Scientist: The target is the HAMP domain-containing protein from Faecalibacillus intestinalis.

Target sequence: MIQSFFAQQITFPIQKEIQAFEQIKRTQDYSIRLETNQKDEFSKLAISINELLDYIEKEKNRDQEK

Starting minibinder: FPEEVREADREVAEIMKREPKTPEEYFFQFLRVATVVTKLALKAVEKFQDTMSEKELREFIDEIFERYAADYEKIKKKIIEVALANQ

Structure prediction before any mutation:
């Protein structure tokens, strides 16, 4: 009811991001990107992670290219 | 909820004590901190979803993430700093 809707709006994005964190750590797949379409502090963290993923992916490409 | 926060603070402090050398290692450090903080936020939702309004709960979660913002910025600066030093 209200709890289910409320929980879905807040909890689902958080759980999804935890799964993404674990996937990146386990597979070292730096092409993964997080969803960042909210304006809360949680979204700022996802934005920071995506920026760092961009950077790491570029550094790996530079090492291979040369 | 203070016990959960103290445990999270302890875990973050332990993670921050490590001395990574590469940008990848610092990124893993960042992810580990992010995981601890995100799990703390999830516990807060589970604990308070029946007693807080949606607005109050969202503000509380924002405070949890903000609590560790300095740690996030520290690691981000180190990633850039280490990458530049390796060039």
């Amino acid at each position: 009811m209200i709890q289910s809707f409320f929980a879905q709006q807040i909890t689902f994005p958080i759980q999804k991001e935890i799964q993404a964190f674990e996937q990146i750590k386990r597979t070292q797949d730096y092409s993964i990107r997080l969803e960042t379409n909210q304006k809360d502090e949680f979204s700022k963290l996802a934005i920071s992670i995506n920026e760092l993923l961009d950077y790491i992916e570029k550094e790996k490409n530079r090492d291979q290219e040369k | 909820f203070p016990e959960e926060v103290r445990e999270a603070d302890r875990e973050v402090a332990e993670i921050m004590k490590r001395e990574p050398k590469t940008p990848e290692e610092y990124f893993f450090q960042f992810l580990r901190v992010a995981t601890v903080v995100t799990k703390l936020a999830l516990k807060a939702v589970e604990k308070f979803q029946d007693t807080m309004s949606e607005k109050e709960l969202r503000e509380f979660i924002d405070e949890i993430f903000e609590r560790y913002a300095a740690d996030y910025e520290k690691i981000k600066k180190k990633i850039i700093e280490v990458a530049l030093a390796n060039q």

All the structures and binding effects here are computed estimates, which only experiments could confirm.

If the binder carried F30Y/L42A, both in its second helix, would it bind more strongly?

Colleague: No, predicted binding stays about the same. Tyrosine rests against target L45, I49 and L52 just as phenylalanine does. Alanine gives up leucine's packing on target T11, I14, Q15 and I18, only grazing I14, and binder K76 loses its hydrogen bond to target S48. The contacts don't explain why these losses cost so little. The starting design remains the parent.

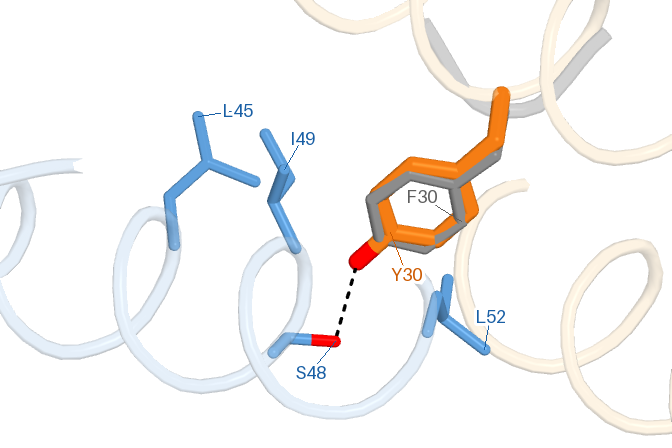
Binder F30Y beside target L45, S48, I49 and L52, with the old side chain gray, the new one orange and target residues blue. Here and below, any dashes link polar atoms that lie close in one sampled model; the text counts only contacts that most of the models share.

Scientist: How does P23W, in the same helix, affect the thermodynamic favorability of binding?

Colleague: It is predicted to go down. Proline only brushes target Y55 and I56, whereas tryptophan packs against I56, so lost contact isn't the explanation. Perhaps the bulky ring is awkward to accommodate there.

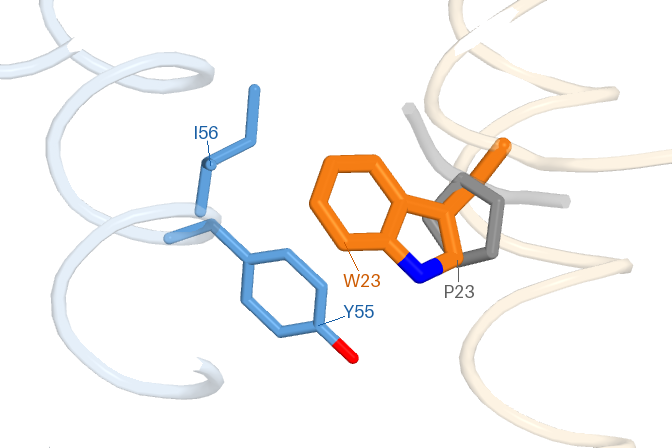
Binder P23W beside target Y55 and I56.

Scientist: Assuming the F27Y/L42M variant were built, would it beat the parent?

Colleague: Probably not; it is predicted to fall far short. No reliable bound arrangement emerges, so the new contacts are unknown. In the parent, F27 reaches from the second helix into a hydrophobic patch of target I24, Y30, I49, L52, L53 and I56. Burying a hydroxyl there could be costly, but methionine might also disturb the binder's packing around target I14 and I18.

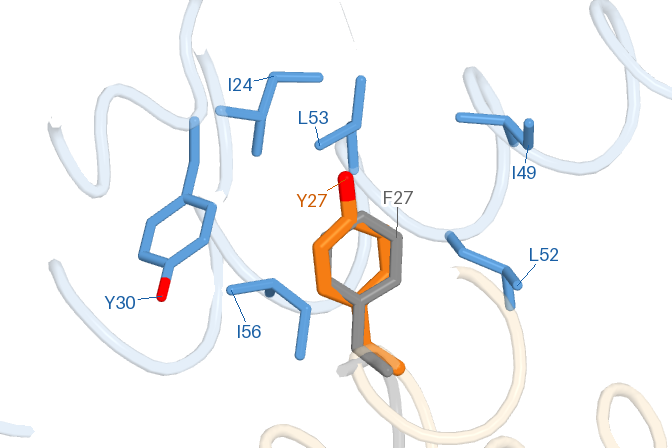
Binder F27Y with target I24, Y30, I49, L52, L53 and I56.

Scientist: Would F30N/F65I, spanning the second and third helices, strengthen binding?

Colleague: No, it is expected to weaken instead. Asparagine keeps contact with target L52 but lets go of L45 and I49. Isoleucine retains target F42 and L45 and adds E41. Elsewhere, hydrogen bonds to target Y30, S48 and the E41 backbone disappear. I suspect the small polar residue at binder position 30 covers that hydrophobic surface poorly, though either substitution could contribute.

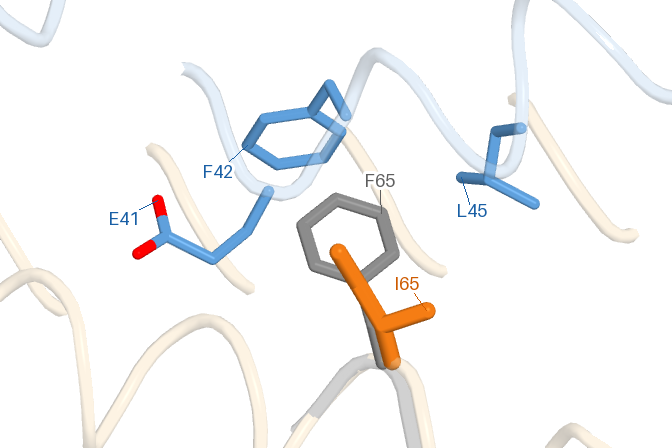
Binder F65I beside target E41, F42 and L45.

Scientist: What does F30S/I79A do to the favorability of binding?

Colleague: It goes down in the prediction. Serine loses target L45 and scarcely reaches I49 and L52, while alanine, in the third helix, withdraws from target L52. Binder F27 also loses target I49 and L52. A new salt bridge from binder K76 to target E51 apparently can't make up for the thinner hydrophobic packing.

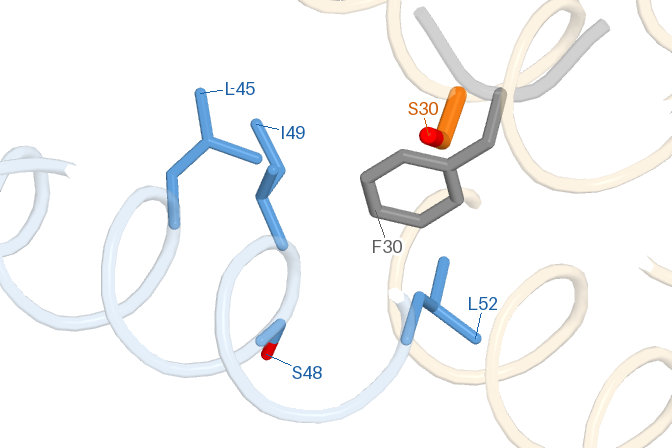
Binder F30S beside target L45, S48, I49 and L52.

Scientist: Would a variant with only F65Q outdo the parent?

Colleague: Most likely, yes; predicted binding improves. Phenylalanine lies against target F42 and L45. Glutamine keeps F42, releases L45 and hydrogen-bonds to the target's E41 backbone, taking over that role from binder D62. Binder R58 also leaves target I10 for a salt bridge with E41. An amide may suit this spot because it can both pack and donate a hydrogen bond, which phenylalanine and isoleucine side chains cannot. This variant becomes the parent.

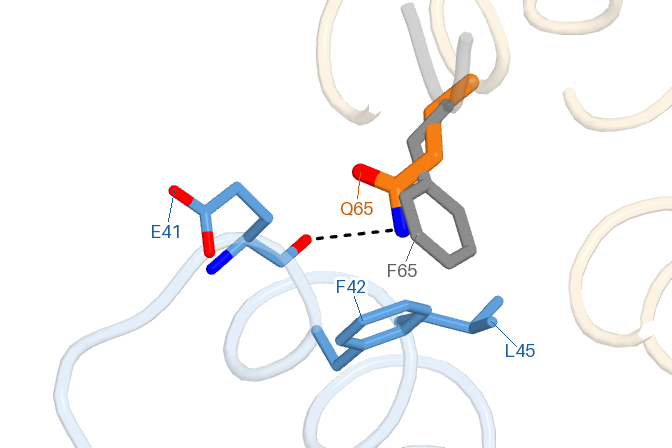
Binder F65Q beside target E41, F42 and L45.

Scientist: If that parent carried F27Q/Y72R, would binding get stronger?

Colleague: No, it is predicted to weaken greatly. Glutamine holds on to target Y30, L52 and I56 but loses I24, I49 and L53. Arginine, in the third helix, meets target L45 as tyrosine does, and the bridge from binder R58 to target E41 breaks. Both substitutions put more polar groups against hydrophobic surface, which plausibly explains the drop.

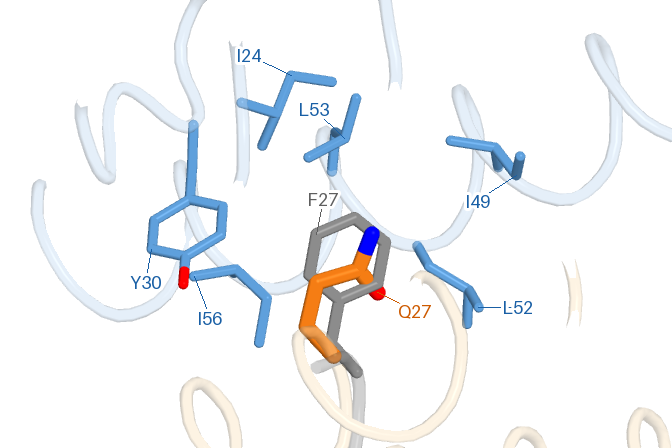
Binder F27Q with target I24, Y30, I49, L52, L53 and I56.

Scientist: How is the favorability of binding affected by F27L/V45A, both in the second helix?

Colleague: It is essentially unaffected in the prediction, so the parent stays. Alanine trades valine's packing on target I10 for glancing contacts. Leucine reaches target Y30, L52 and I56, the same reduced set as glutamine. That suggests hydrophobic character matters more than reach at binder position 27, although the accompanying substitutions cloud the comparison.

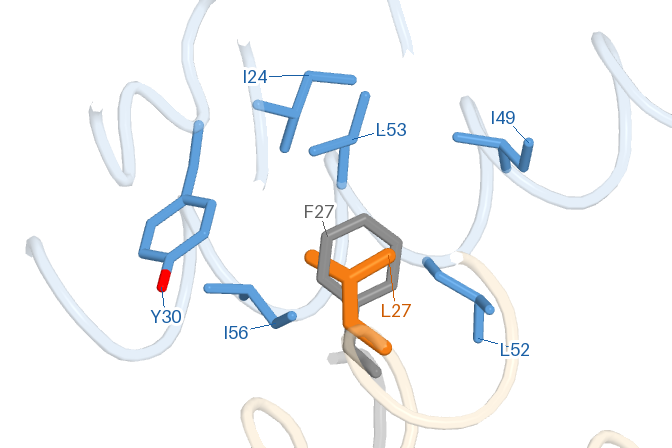
Binder F27L with target I24, Y30, I49, L52, L53 and I56.

Scientist: If F27H/A83R were built, would it bind better than the parent?

Colleague: Probably not; it is expected to fall short. Histidine keeps much of phenylalanine's patch but loses target I24 and I49, and neighboring binder F28 loses target Q28 and Y30. In the third helix, arginine retains alanine's contact with target Y55 and adds a salt bridge to E59. A polar ring may suit the hydrophobic patch poorly, but arginine could share the blame.

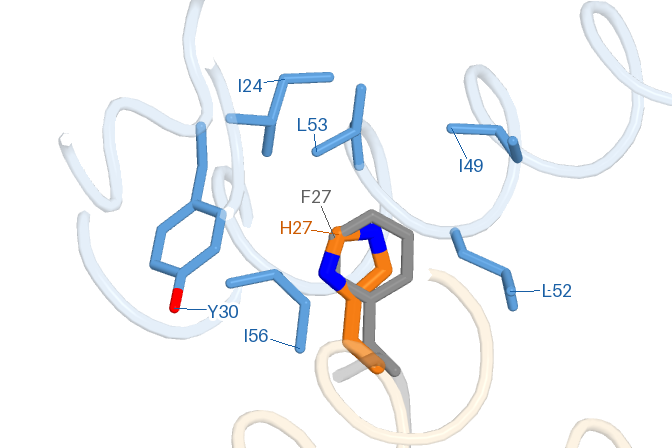
Binder F27H with target I24, Y30, I49, L52, L53 and I56.

Scientist: Would the binder hold the target more tightly with P23S/I79V?

Colleague: Yes, modelled binding gets stronger. Proline's contact with target Y55 gives way to a hydrogen bond from serine to target E59. Valine keeps isoleucine's contact with target L52 and swaps Y55 for I56. Binder I80 now settles against target L52 and Y55, and binder K76 pairs with target E51. Both the polar contacts and the repacking may help, and the substitutions go forward together.

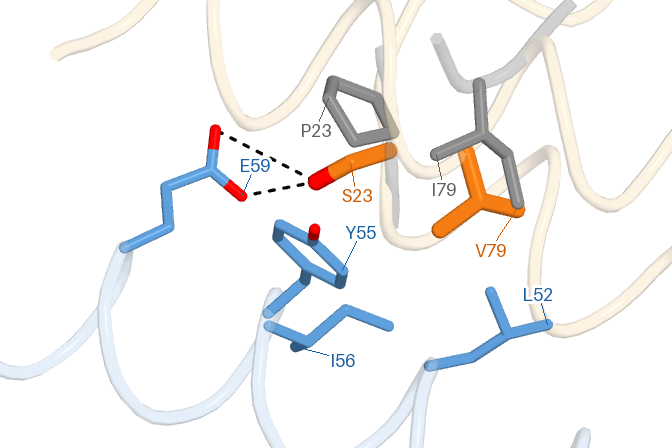
Binder P23S/I79V beside target L52, Y55, I56 and E59.

Scientist: How does binding favorability respond to R32D/T38H in the second helix?

Colleague: It is computed to go up. Arginine has no lasting partner on the target, whereas aspartate forms a salt bridge with target K25. Histidine keeps threonine's contacts with target I18 and F21, exchanges F42 for I14 and hydrogen-bonds to E17. Binder V45 also gains target A7 and T11. Charge matching and a ring that both packs and bonds are plausible causes, but their shares can't be separated. Both join the parent.

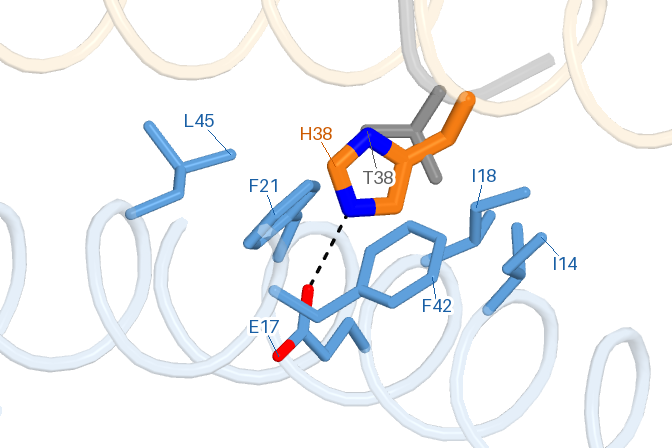
Binder T38H with target I14, E17, I18, F21, F42 and L45.

Scientist: Would a T35I variant beat this parent?

Colleague: Probably not; they're predicted to be even. Threonine, in the second helix, only skims target I18 and F21, while isoleucine sits against F21. Binder E66 also comes near target E41, so repulsion might offset the added packing. The parent keeps threonine.

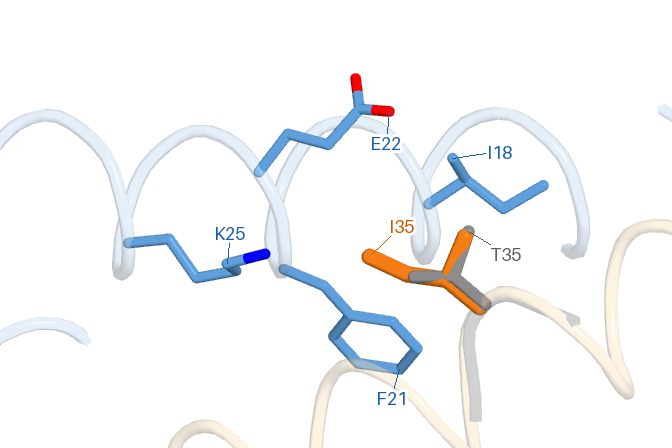
Binder T35I beside target I18, F21, E22 and K25.

Scientist: If the binder carried L31F/N86H, would its binding get stronger?

Colleague: No, the prediction is that it weakens. In the second helix, phenylalanine touches target F21, I24, K25 and I49, just like leucine. At the end of the third, histidine preserves asparagine's hydrogen bond to target E59 and adds another to D63. These contacts don't account for the decline, though the larger ring at binder position 31 might crowd its site.

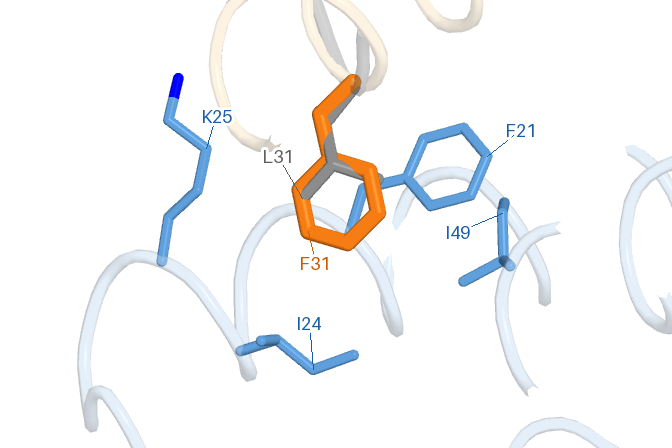
Binder L31F beside target F21, I24, K25 and I49.

Scientist: What happens to the favorability of binding with Q49H, in the loop between those helices?

Colleague: It is predicted to stay about level. Glutamine leans on target A7, while histidine makes only faint contact with Q3, F6 and A7. This loop position seems to contribute little, and the substitution isn't kept.

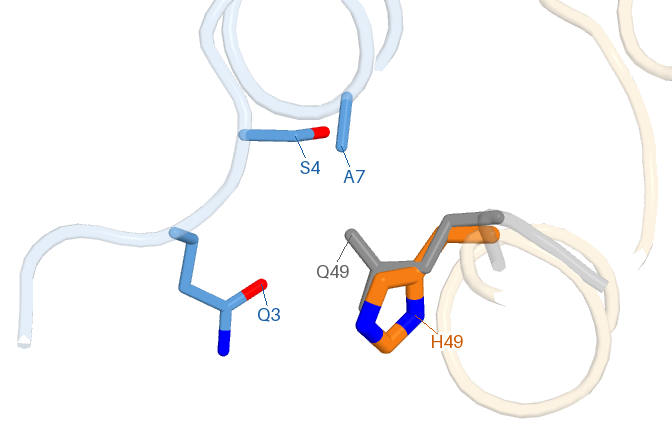
Binder Q49H beside target Q3, S4 and A7.

Scientist: Assuming E24Q were built, would it surpass the parent?

Colleague: Probably not; their computed binding is about equal. Glutamate, early in the second helix, lies against target Y30 and forms a salt bridge with K60. Glutamine loses the charge but hydrogen-bonds to both, apparently a fair exchange. The parent is unchanged.

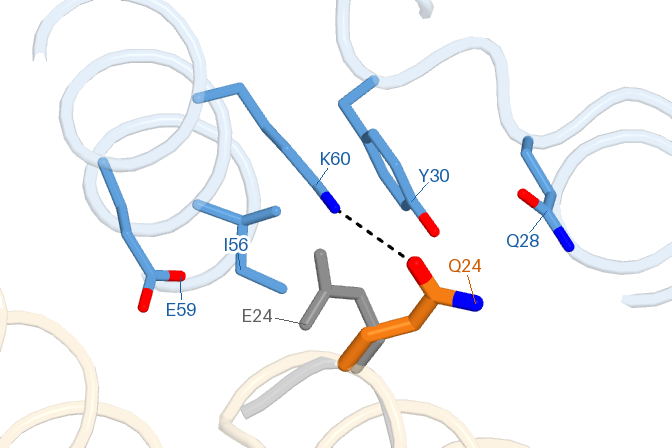
Binder E24Q with target Q28, Y30, I56, E59 and K60.

Scientist: Would adding A83R by itself make binding stronger?

Colleague: No, modelled binding weakens. Alanine fits against target Y55 and E59. Arginine keeps Y55, but here it forms no bridge to E59 and sits near the positive charge of target R62. Binder S23 also loses its hydrogen bond to target E59, and binder V79 loses target I56. Both variants carrying this arginine fare worse, with or without the bridge, so a small side chain probably fits better.

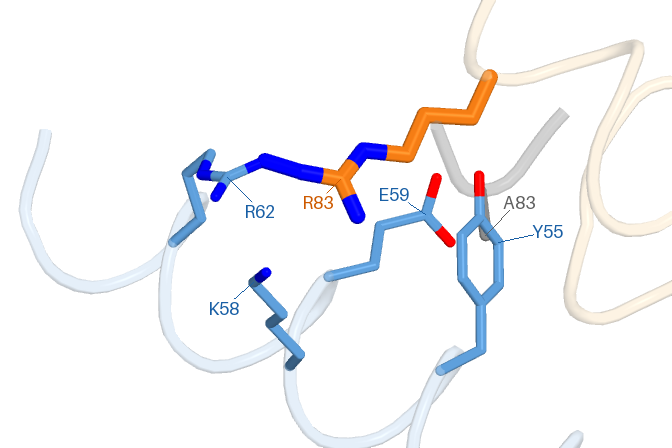
Binder A83R beside target Y55, K58, E59 and R62.

Scientist: How is thermodynamic favorability affected by D32P?

Colleague: It is expected to go down. Proline removes the salt bridge to target K25 and finds no stable contact of its own, and binder L31 loses K25 too. That fits a useful role for aspartate, but proline also tends to distort helices, so the charge may be only part of the cause.

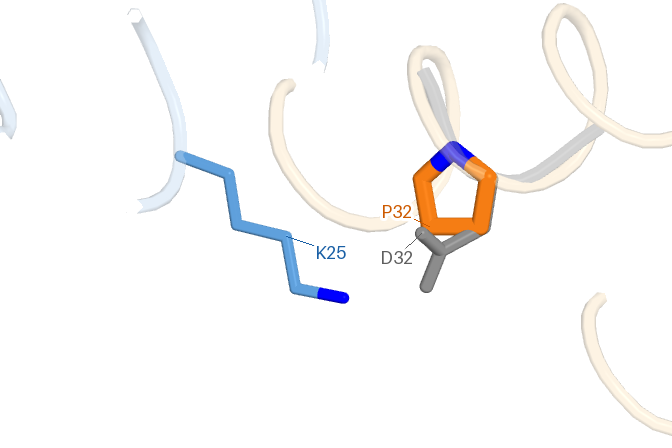
Binder D32P beside target K25.

Scientist: Which design comes out best overall?

Colleague: The one carrying P23S/R32D/T38H/F65Q/I79V. It is predicted to bind far better than the starting design, and its interface is modelled with confidence.

Its sequence is: FPEEVREADREVAEIMKREPKTSEEYFFQFLDVATVVHKLALKAVEKFQDTMSEKELREFIDEIQERYAADYEKIKKKVIEVALANQ

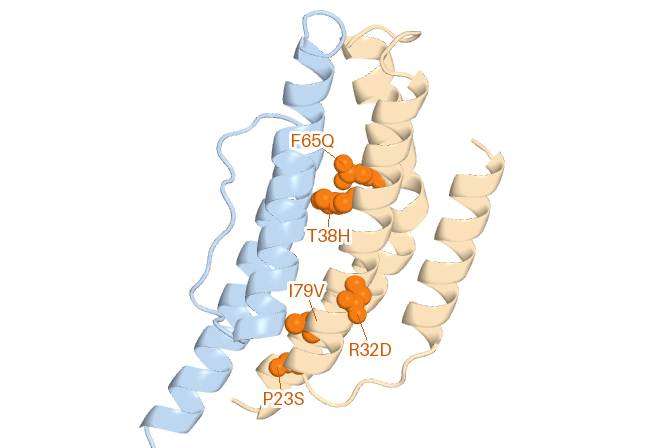
The whole final complex, with the target pale blue, the binder pale orange and side chains that differ from the start as orange spheres.

Scientist: So what does this target want from a binder?

Colleague: The predictions favor a hydrophobic center. Binder F27, F30 and L31 cover the surface formed by target F21, I24, Y30, L45, I49, L52, L53 and I56, supported by Y72, V79 and I80 from the binder's third helix. Leucine appears tolerable at binder position 27, and tyrosine at 30, though both readings come from paired substitutions.

Around that center, they favor polar side chains with matching partners: serine at binder position 23 for target E59, aspartate at 32 for target K25, histidine at 38 for target E17 and its hydrophobic neighbors, and glutamine at 65 against target E41 and F42. Only glutamine's benefit is seen in isolation, and its backbone hydrogen bond doesn't persist in the final model. Binder positions 24, 35 and 49 allow some latitude.

The predictions argue against tryptophan at binder position 23, proline at 32 and arginine at 83. With less certainty, since other substitutions accompany them, they also disfavor tyrosine, glutamine or histidine at 27, small polar residues at 30 and phenylalanine at 31.